# Antibody Fv variants against a Chromatiales DUF2249 domain-containing protein

Target, a DUF2249 domain-containing protein from Chromatiales: MEIRLDVRDLPPPEPMQQVLDRLPELAPGDLLRMLHRRDPYPLYPILKDMGFAHTVRHRLEVPFEILIWRADGPVPDAVRNEQPGAGS

Starting Fv (each chain numbered sequentially, with H: for heavy, L: for light and no prefix for the target): VH: QVQLVQSGAEVKKPGASVKVSCKASGYTFRFAYIHWVRQAPGQGLEWMGWILPVFGTTNYAQKVQGRVTMTADTSTSTAYMDLRSLRSDDTAVYYCARDLFGIIFDVWGQGTTVTVSS VL: DIVMTQTPLSLSVTPGQPASISCKSSQSLPDSDGDGAVYWYLQKPGQPPQLLIYEDSYRFSGVPDRFSGSGSGTDFTLKISRVEAEDVGIYYCMQDFKMLHTFGQGTKVEIK

Modelled complex:
């Protein structure tokens, strides 16, 4: 299952608040796909400590797509199949 | 309504340590970052580092790495900055400031004057 | 560390006239990965700094629309379209790159 969050037009702190509100809903193997106008660097320490993995993709018109999934579950197909190079 | 209230002024000798407190109110303390910024007399602002209170995760400016420790107590909504091996050029006003997920330093403490003199 | 260089360091303005402050970064913001932004603060006499502009060009809540930020690459500008007495103080730019920060030296703005 995939949850899509498009927060590109929201002012801070709303993008962070929305992703943090949705993380508890994420089951093992589910994907959260977030579209953001900036690389949300403050999110990443929080994800790690809450037990989530992520990868960041730069896509020309987006520009940032952040894929988030539970670290204790299987890696979602979209992460494995759409695999250009993101550092975590 | 949102406030950061800092501890009072300190006078220290070279080689001592100082611990400044920053008590937060009016918002959820645990997930907002707290940064420390100092300002020497007549000088500009110098960023010292941040803490994420919920996990105690920190990152320090290179200039103070090894001499500073930042901590937080989520039960009292208080952040602390401990600066060791003080020198005269550590004389400054020390500010805590909130970073609310990209609204960086939207709320500042009133400042704590630390004077280091022999 | 990314160096932020402000010019001028001091500015004397006739009330009602525009003012412009430049801030130059030692590397491009954003970088090639799209990370990095510039913030602007005002420190009024005897007060802590206050946020004016976040993420290059967005006004913080309650900041008058006579303040505007712009820029890209290494060149950033804060403009005050019409300086008022309450705008007196020291203006700082600050970079945010992966949550590491440096400030410019400050620009003192005063009324002549």
């Amino acid at each position: 299952m995939e949850i899509r969050l498009d927060v590109r037009d929201l002012p801070p702190p709303e993008p962070m608040q929305q992703v943090l509100d949705r993380l508890p809903e994420l089951a093992p193997g589910d994907l959260l796909r977030m579209l953001h106008r900036r690389d949300p660097y403050p999110l990443y320490p929080i994800l790690k400590d809450m037990g989530f993995a992520h990868t960041v993709r730069h896509r020309l018109e987006v520009p940032f797509e952040i894929l988030i999934w539970r670290a204790d579950g299987p890696v979602p197909d979209a992460v494995r199949n759409e695999q250009p190079g993101a550092g975590s | 309504q949102v406030q950061l209230v800092q501890s009072g002024a300190e006078v220290k000798k070279p080689g001592a340590s100082v611990k400044v407190s920053c008590k937060a109110s009016g918002y959820t303390f645990r997930f907002a970052y707290i940064h420390w910024v100092r300002q020497a007399p007549g000088q500009g602002l110098e960023w010292m580092g941040w803490i994420l209170p919920v996990f105690g995760t920190t990152n320090y400016a290179q200039k103070v790495q090894g001499r500073v420790t930042m901590t937080a107590d989520t039960s009292t909504s208080t952040a602390y900055m401990d600066l060791r091996s003080l020198r005269s050029d550590d004389t400054a006003v020390y500010y805590c400031a909130r970073d609310l997920f990209g609204i960086i330093f939207d709320v500042w403490g009133q400042g704590t004057t630390v004077t280091v003199s022999s | 560390d990314i160096v932020m260089t402000q010019t001028p360091l001091s500015l004397s303005v006739t009330p009602g006239q525009p003012a412009s402050i430049s801030c130059k970064s030692s590397q491009s913001l954003p970088d090639s990965d799209g990370d990095g932004a510039v913030y602007w603060y005002l420190q009024k006499p005897g007060q802590p700094p206050q946020l004016l502009i976040y993420e290059d060009s967005y006004r913080f809540s309650g900041v008058p629309d006579r303040f505007s930020g712009s820029g890209s690459g290494t060149d950033f500008t804060l403009k005050i379209s019409r300086v008022e007495a309450e705008d007196v103080g020291i203006y700082y730019c600050m970079q945010d790159f992966k949550m590491l920060h440096t400030f410019g030296q400050g620009t003192k703005v005063e009324i002549k």

All structures here are predicted, and every outcome comes from comparing those predictions, with nothing measured.

## Round 1: H:F55R and H:I103L

Together, H:F55R and H:I103L give a predicted improvement in binding over the start. In CDR-H2, H:Phe55 lies against the target's helical residues Ile46 and Asp49. The arginine keeps Asp49 but trades Ile46 for Pro45 and Lys48, despite sharing the lysine's charge. Nearby, H:Leu52 gains Pro45 and H:Val54 gains Asp49. In CDR-H3, H:Leu103 covers Pro12 as the isoleucine does.

This comparison cannot divide the credit between the edits. Both are carried forward, and the variant becomes the reference, the best design so far.

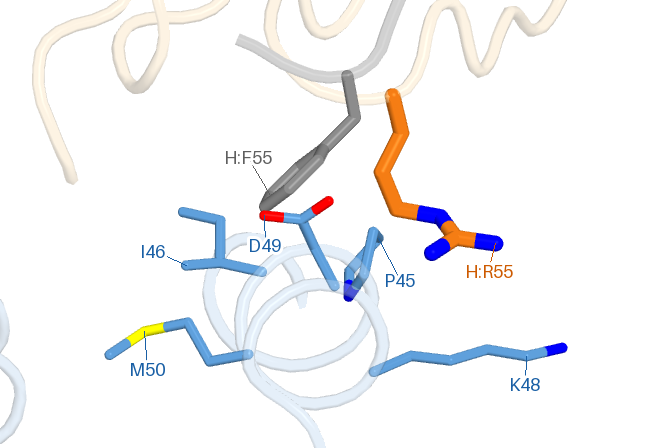
H:F55R beside target Pro45, Ile46, Lys48 and Asp49, with the old side chain gray, the new one orange and the target's residues blue. Throughout, dashed lines are the polar contacts of just the one model drawn; the text follows the consensus of the predictions, so the two can differ.

## Round 2: H:G102A

The Fv bearing H:G102A is predicted to hold the target about as well as the reference. H:Gly102 in CDR-H3 only grazes Pro12, whereas alanine settles against the ring, and H:Phe31 picks up Met50. There seems to be room for a methyl group but little reward for it, so the glycine stays.

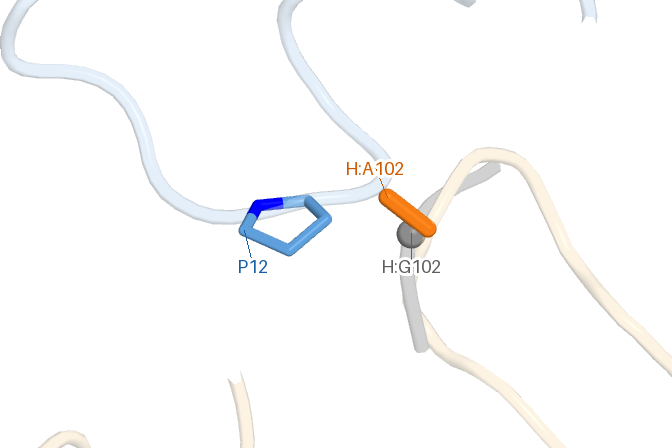
H:G102A next to target Pro12.

## Round 3: H:R55F

For H:R55F, computed affinity is similar to that of the reference. The restored phenylalanine leaves Pro45 and Lys48, returns to Ile46 and keeps Asp49. H:Leu52 loses Pro45, and H:Val54 loses Asp49.

This variant differs from the start only by H:I103L, which suggests that the leucine supplies the gain in round 1, perhaps because its branching fits Pro12 better. The reference keeps H:Arg55.

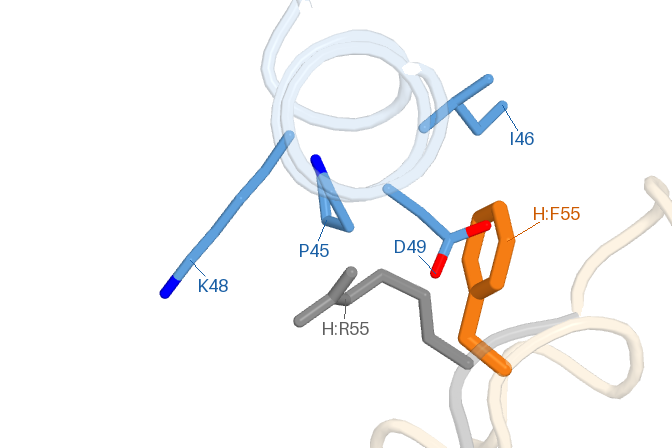
H:R55F with target Pro45, Ile46, Lys48 and Asp49.

## Round 4: H:G102E and L:D33P

Set against the reference, the variant with H:G102E and L:D33P is modelled as an equivalent binder. Where glycine hardly reaches Pro12, H:Glu102 lies along Pro12, Pro15 and Met16 and hydrogen-bonds to the Met16 backbone. In CDR-L1, proline gives up the backbone hydrogen bond from L:Asp33 to His58.

The Fv also shifts. H:Leu100 gains Met16 and Gln17, while H:Phe101 leaves Pro13 and H:Leu103 leaves Pro12. Gains and losses plausibly cancel, and neither edit is kept.

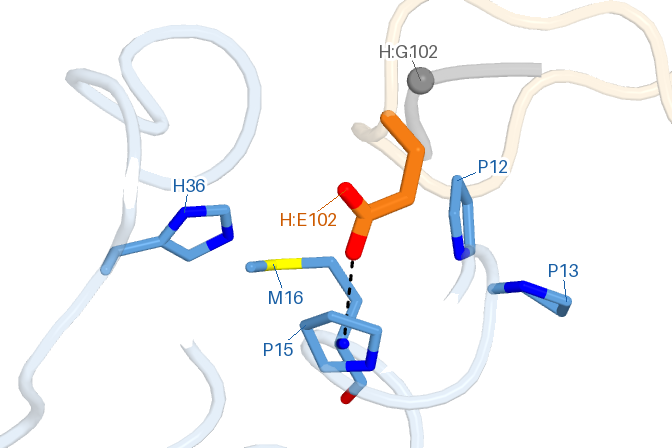
H:G102E among target Pro12, Pro13, Pro15 and Met16.

## Round 5: L:D33I and L:A37V

Following L:D33I and L:A37V, predicted binding is essentially unchanged. L:Ile33 replaces the backbone hydrogen bond to His58 with packing against His58 and Phe64, both on target strands. L:Val37, like alanine, only brushes Arg38. Elsewhere H:Phe31 reaches Leu20 and Met50, while H:Phe101 loses Pro13. The extra nonpolar contact brings no evident net benefit, and the reference stands.

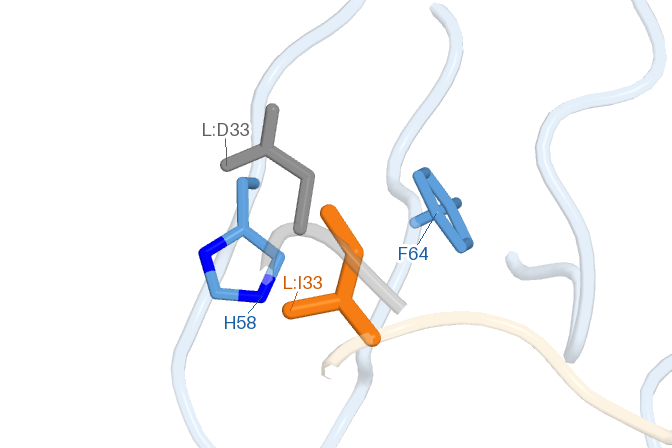
L:D33I beside target His58 and Phe64.

## Round 6: L:K98R

L:K98R is predicted to be a neutral change. In CDR-L3, L:Lys98 rests against Tyr41, whereas arginine scarcely meets the ring. The edit preserves a long, flexible, positively charged side chain, so those properties may matter more than close packing on Tyr41. The lysine is retained.

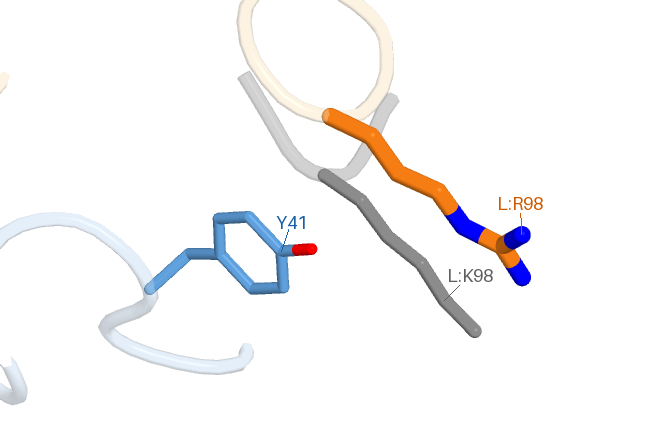
L:K98R next to target Tyr41.

## Round 7: H:L52Y and L:G36E

The Fv carrying H:L52Y and L:G36E is expected to bind about as well as the reference. H:Tyr52 covers Pro45 and Ile46 just as leucine does, and L:Glu36, like glycine, stays at the fringe of Arg38. Its neighbour L:Asp35 gains hydrogen bonds with Arg38 and Asp39 and contact with Phe64, but L:Glu55 loses its salt bridge to Arg38, and H:Val54 and H:Arg55 shed some packing. This looks like an even exchange, and neither edit is carried forward.

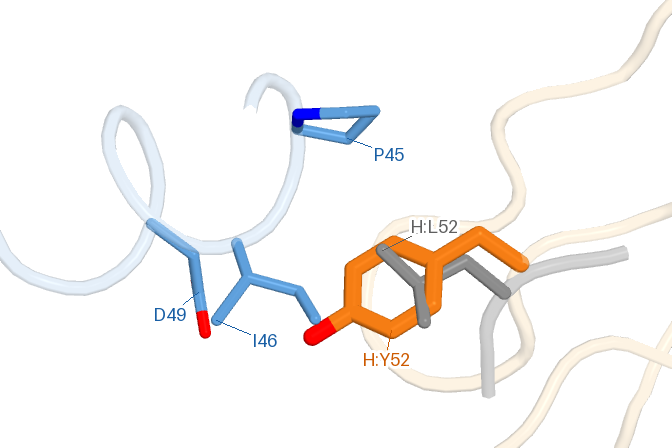
H:L52Y with target Pro45, Ile46 and Asp49.

## Round 8: H:Y33W and L:A37E

With H:Y33W and L:A37E, computed affinity is lower than that of the reference. In CDR-H1, H:Tyr33 both sits against Pro42 and hydrogen-bonds to its backbone. Tryptophan keeps only the packing. L:Glu37 forms a salt bridge with Arg38, which alanine hardly reaches, yet H:Leu52 comes off Ile46 and H:Leu103 off Pro12.

Trading the tyrosine hydroxyl for a bulkier ring is a plausible cause, although the glutamate could also crowd an already acidic part of the light chain. Both edits are dropped.

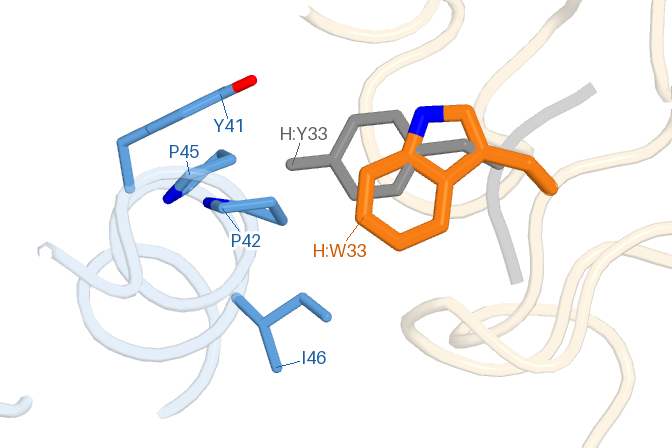
H:Y33W beside target Tyr41, Pro42, Pro45 and Ile46.

## Round 9: H:L103M and L:K98T

The variant with H:L103M and L:K98T is modelled as a weaker binder than the reference. Methionine still covers Pro12, while the short threonine all but loses the lysine's contact with Tyr41. H:Arg55 leaves Pro45 and forms a salt bridge with Asp49.

Arginine at L:98 also loosens the Tyr41 contact, without penalty, so that loss alone is an unlikely explanation. The missing positive charge or a poorer fit of methionine could be responsible. The reference is unchanged.

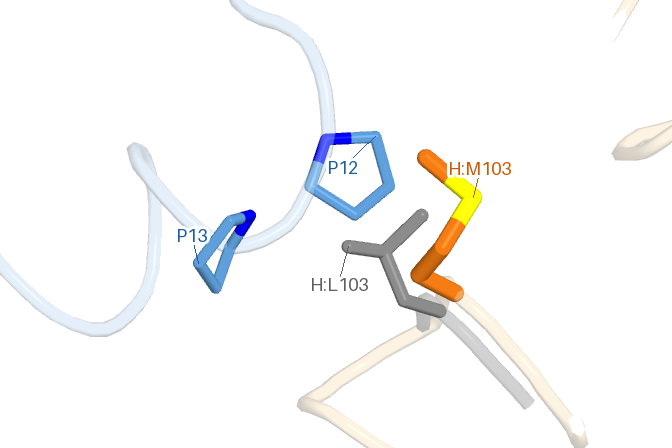
H:L103M against target Pro12 and Pro13.

## Round 10: H:F31W and L:A37W

After H:F31W and L:A37W, the complex shows much the same predicted binding. In CDR-H1, H:Trp31 keeps the phenylalanine's contact with Ile46 and extends to Met50. L:Trp37 lies against Arg38, which alanine only skims. Both sites apparently accept a large ring without profiting from it, and neither tryptophan is kept.

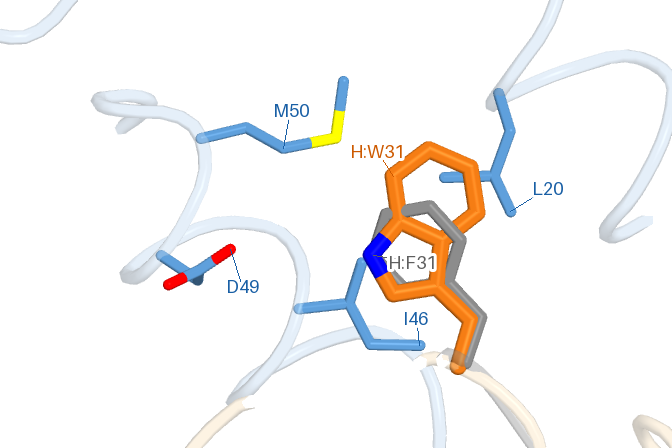
H:F31W with target Leu20, Ile46, Asp49 and Met50.

## Round 11: H:F31D and L:G34A

H:F31D with L:G34A is predicted to make a better binder than the reference. H:Asp31 gives up the phenylalanine's packing on Ile46 and finds no lasting partner. In CDR-L1, glycine at L:34 just grazes Arg37 and Phe64, whereas alanine rests on Phe64, and the adjacent L:Asp35 gains a hydrogen bond to the Asp39 backbone.

Alanine may steady the loop by restricting its backbone, but the edits are not tested apart, and the contacts suggest no direct benefit from the aspartate. An aromatic ring at H:31 at least appears dispensable. Both edits enter the reference.

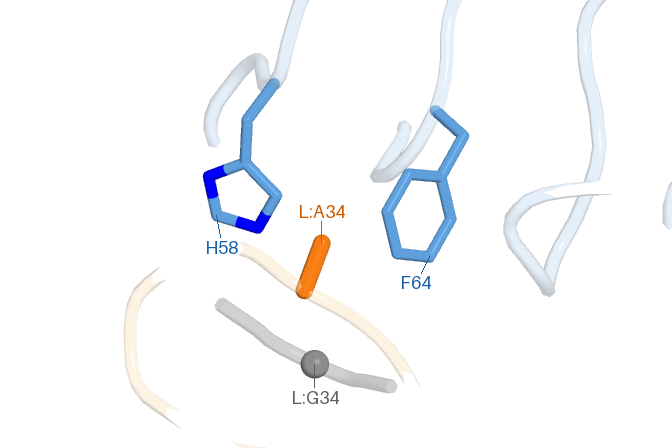
L:G34A beside target His58 and Phe64.

## Round 12: L:K98Y

The Fv bearing L:K98Y is predicted to hold the target far less well than the reference. Tyrosine keeps the lysine's packing on Tyr41 and adds a hydrogen bond to it through its own backbone, so the local contacts do not explain the drop. Further off, L:Tyr58 gains Pro11 and L:Asp35 loses a salt bridge with Arg38.

Arginine is tolerated here, while the threonine and tyrosine variants both fall behind, which is consistent with a need for a flexible, positive side chain. L:Lys98 stays.

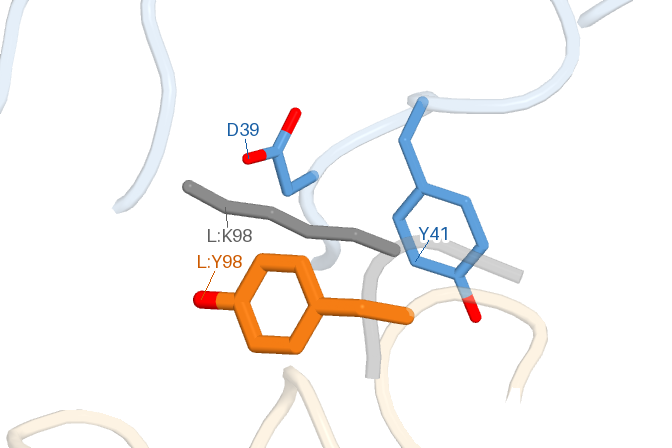
L:K98Y with target Asp39 and Tyr41.

## Round 13: H:L52I and L:E55K

For H:L52I with L:E55K, computed affinity is far below that of the reference. In the reference, H:Leu52 touches Ile46 and L:Glu55, in CDR-L2, pairs with Arg37. The variant cannot be placed reliably on the target, so its contacts are unknown.

A lysine facing Arg37 and Arg38 should be repelled, making the charge reversal the likelier cause, though the branched isoleucine may contribute. Neither edit is kept.

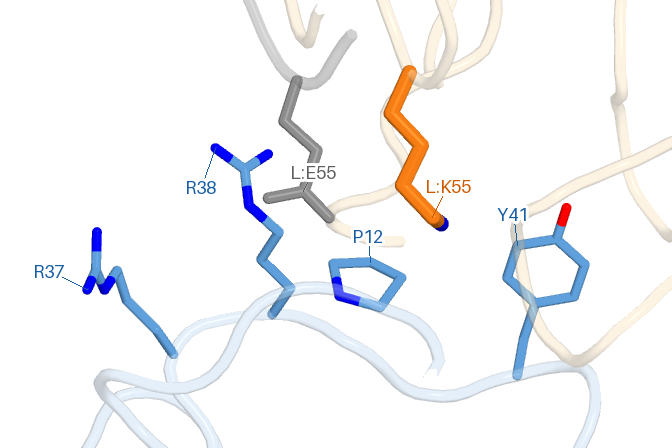
L:E55K near target Pro12, Arg37, Arg38 and Tyr41.

## Round 14: H:F101K

Compared with the reference, the H:F101K variant is modelled as a much weaker binder. H:Phe101 of CDR-H3 nestles among Pro13, Met16 and Ile46, linking the target's proline-rich loop to its helical surface. With lysine, no dependable binding arrangement emerges. This single edit presumably both removes a well-fitted ring and asks a nonpolar patch to bury a charge. The phenylalanine remains.

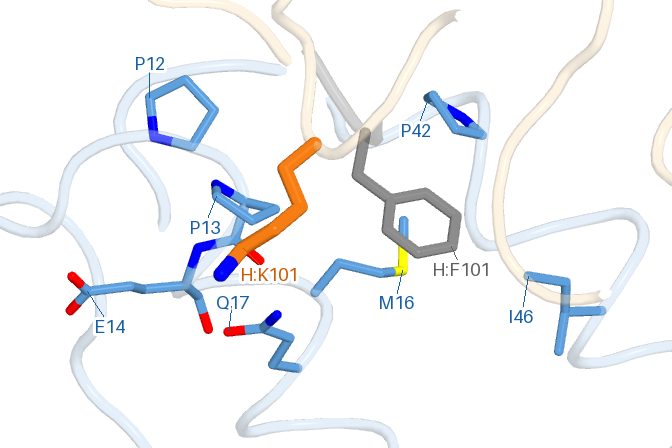
H:F101K laid onto the reference's pose, with target Pro13, Met16, Pro42 and Ile46.

## Round 15: H:T57L and L:A34M

Following H:T57L and L:A34M, predicted binding stays about level with the reference. Threonine and leucine at H:57 both make only glancing contact with Pro45. Methionine at L:34, despite its size, largely loses the alanine's contact with Phe64. That hints that the Phe64 packing is not the whole story of round 11. Neither edit is adopted.

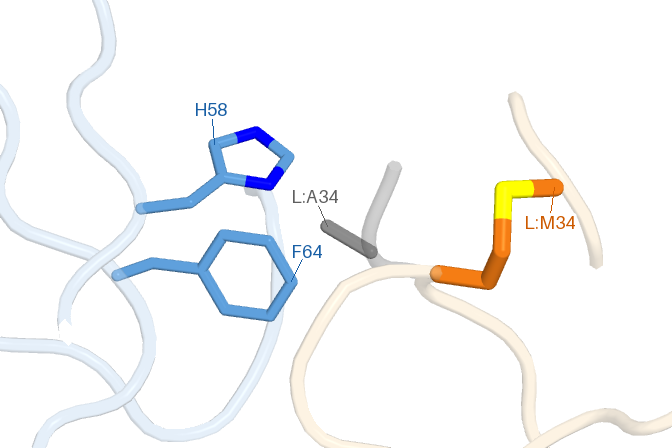
L:A34M beside target His58 and Phe64.

## Round 16: H:Y33R and H:W50Y

H:Y33R with H:W50Y is predicted to give a far worse binder. In the reference, H:Tyr33 holds Pro42 by packing and a hydrogen bond to its backbone, while H:Trp50 in CDR-H2 has no consistent target contact. The variant's placement is too uncertain to read contacts from.

Both variants lacking H:Tyr33 fare worse, which points to that residue, but each carries a second edit, and H:Trp50 may help shape the binding site. The reference stands.

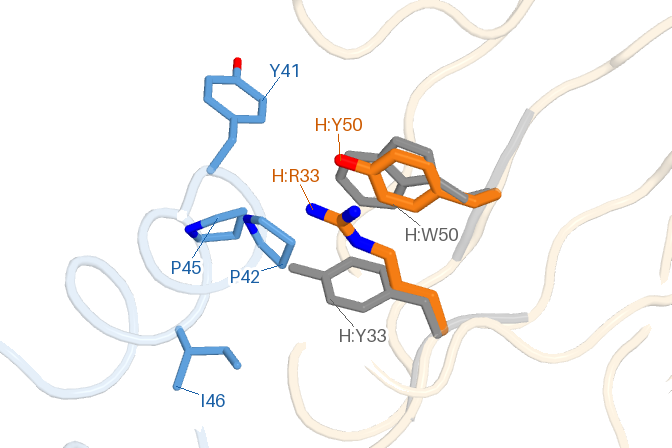
H:Y33R and H:W50Y laid onto the reference's pose, with target Tyr41, Pro42, Pro45 and Ile46.

## Round 17: H:R55F

The Fv bearing H:R55F is expected to bind the target better than the reference. H:Arg55 lies against Asp49 and forms a salt bridge with it. Phenylalanine gives up the bridge and spreads across Ile46, Asp49 and Met50.

The same edit is neutral in round 3, before H:F31D and L:G34A, and there the ring does not reach Met50. One possibility is that removing H:Phe31 leaves this nonpolar stretch of helix free for H:Phe55. The edit is kept.

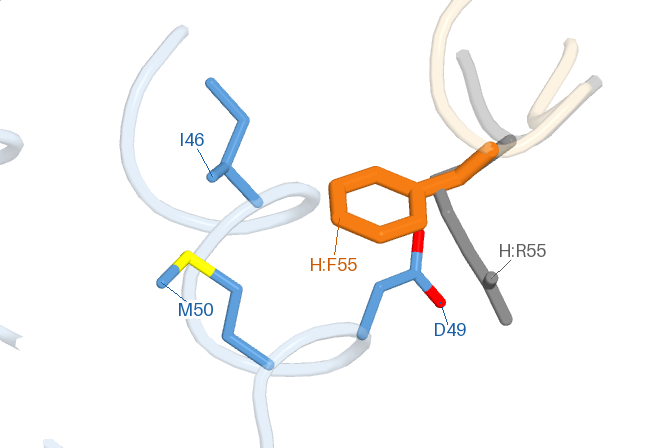
H:R55F against target Ile46, Asp49 and Met50.

## The final design and what the target wants

The best design overall is that of round 17. It differs from the start by H:F31D, H:I103L and L:G34A, and is predicted to bind far better, with a confidently modelled interface.

Final Fv: VH: QVQLVQSGAEVKKPGASVKVSCKASGYTFRDAYIHWVRQAPGQGLEWMGWILPVFGTTNYAQKVQGRVTMTADTSTSTAYMDLRSLRSDDTAVYYCARDLFGLIFDVWGQGTTVTVSS VL: DIVMTQTPLSLSVTPGQPASISCKSSQSLPDSDADGAVYWYLQKPGQPPQLLIYEDSYRFSGVPDRFSGSGSGTDFTLKISRVEAEDVGIYYCMQDFKMLHTFGQGTKVEIK

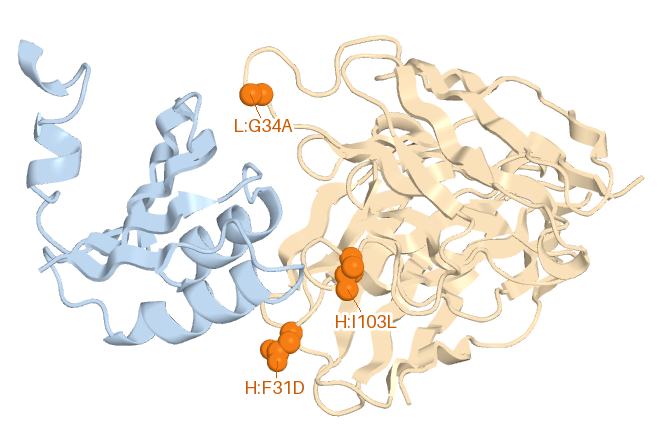
The whole final complex, with the target pale blue, the binder pale orange and the side chains that differ from the start as orange spheres.

The predictions favor nonpolar side chains over the target's proline-rich loop and adjoining helices. H:Phe101 has the clearest support, sitting among Pro13, Met16, Leu20 and Ile46. Beside it, H:Leu100 covers Pro13, while L:Tyr54 and H:Leu103 cover Pro12, with leucine apparently preferred to isoleucine at H:103. Along the helix, the favored set is H:Tyr33 with its hydrogen bond to the Pro42 backbone, H:Leu52 on Ile46 and, in the final background, phenylalanine at H:55.

Opposite Arg37 and Arg38, the predictions favor acidic partners, supplied by L:Asp35, L:Glu55 and L:Asp96. Near Tyr41 they favor lysine or arginine at L:98. Aspartate at H:31 and alanine at L:34 are supported only as a pair.

The predictions argue against lysine at H:101 and tyrosine at L:98 and, less directly, against reversing the charge of L:Glu55 or replacing H:Tyr33. Added bulk at H:31, H:102 or L:37 can make new contacts, but brings no predicted gain in binding in these variants.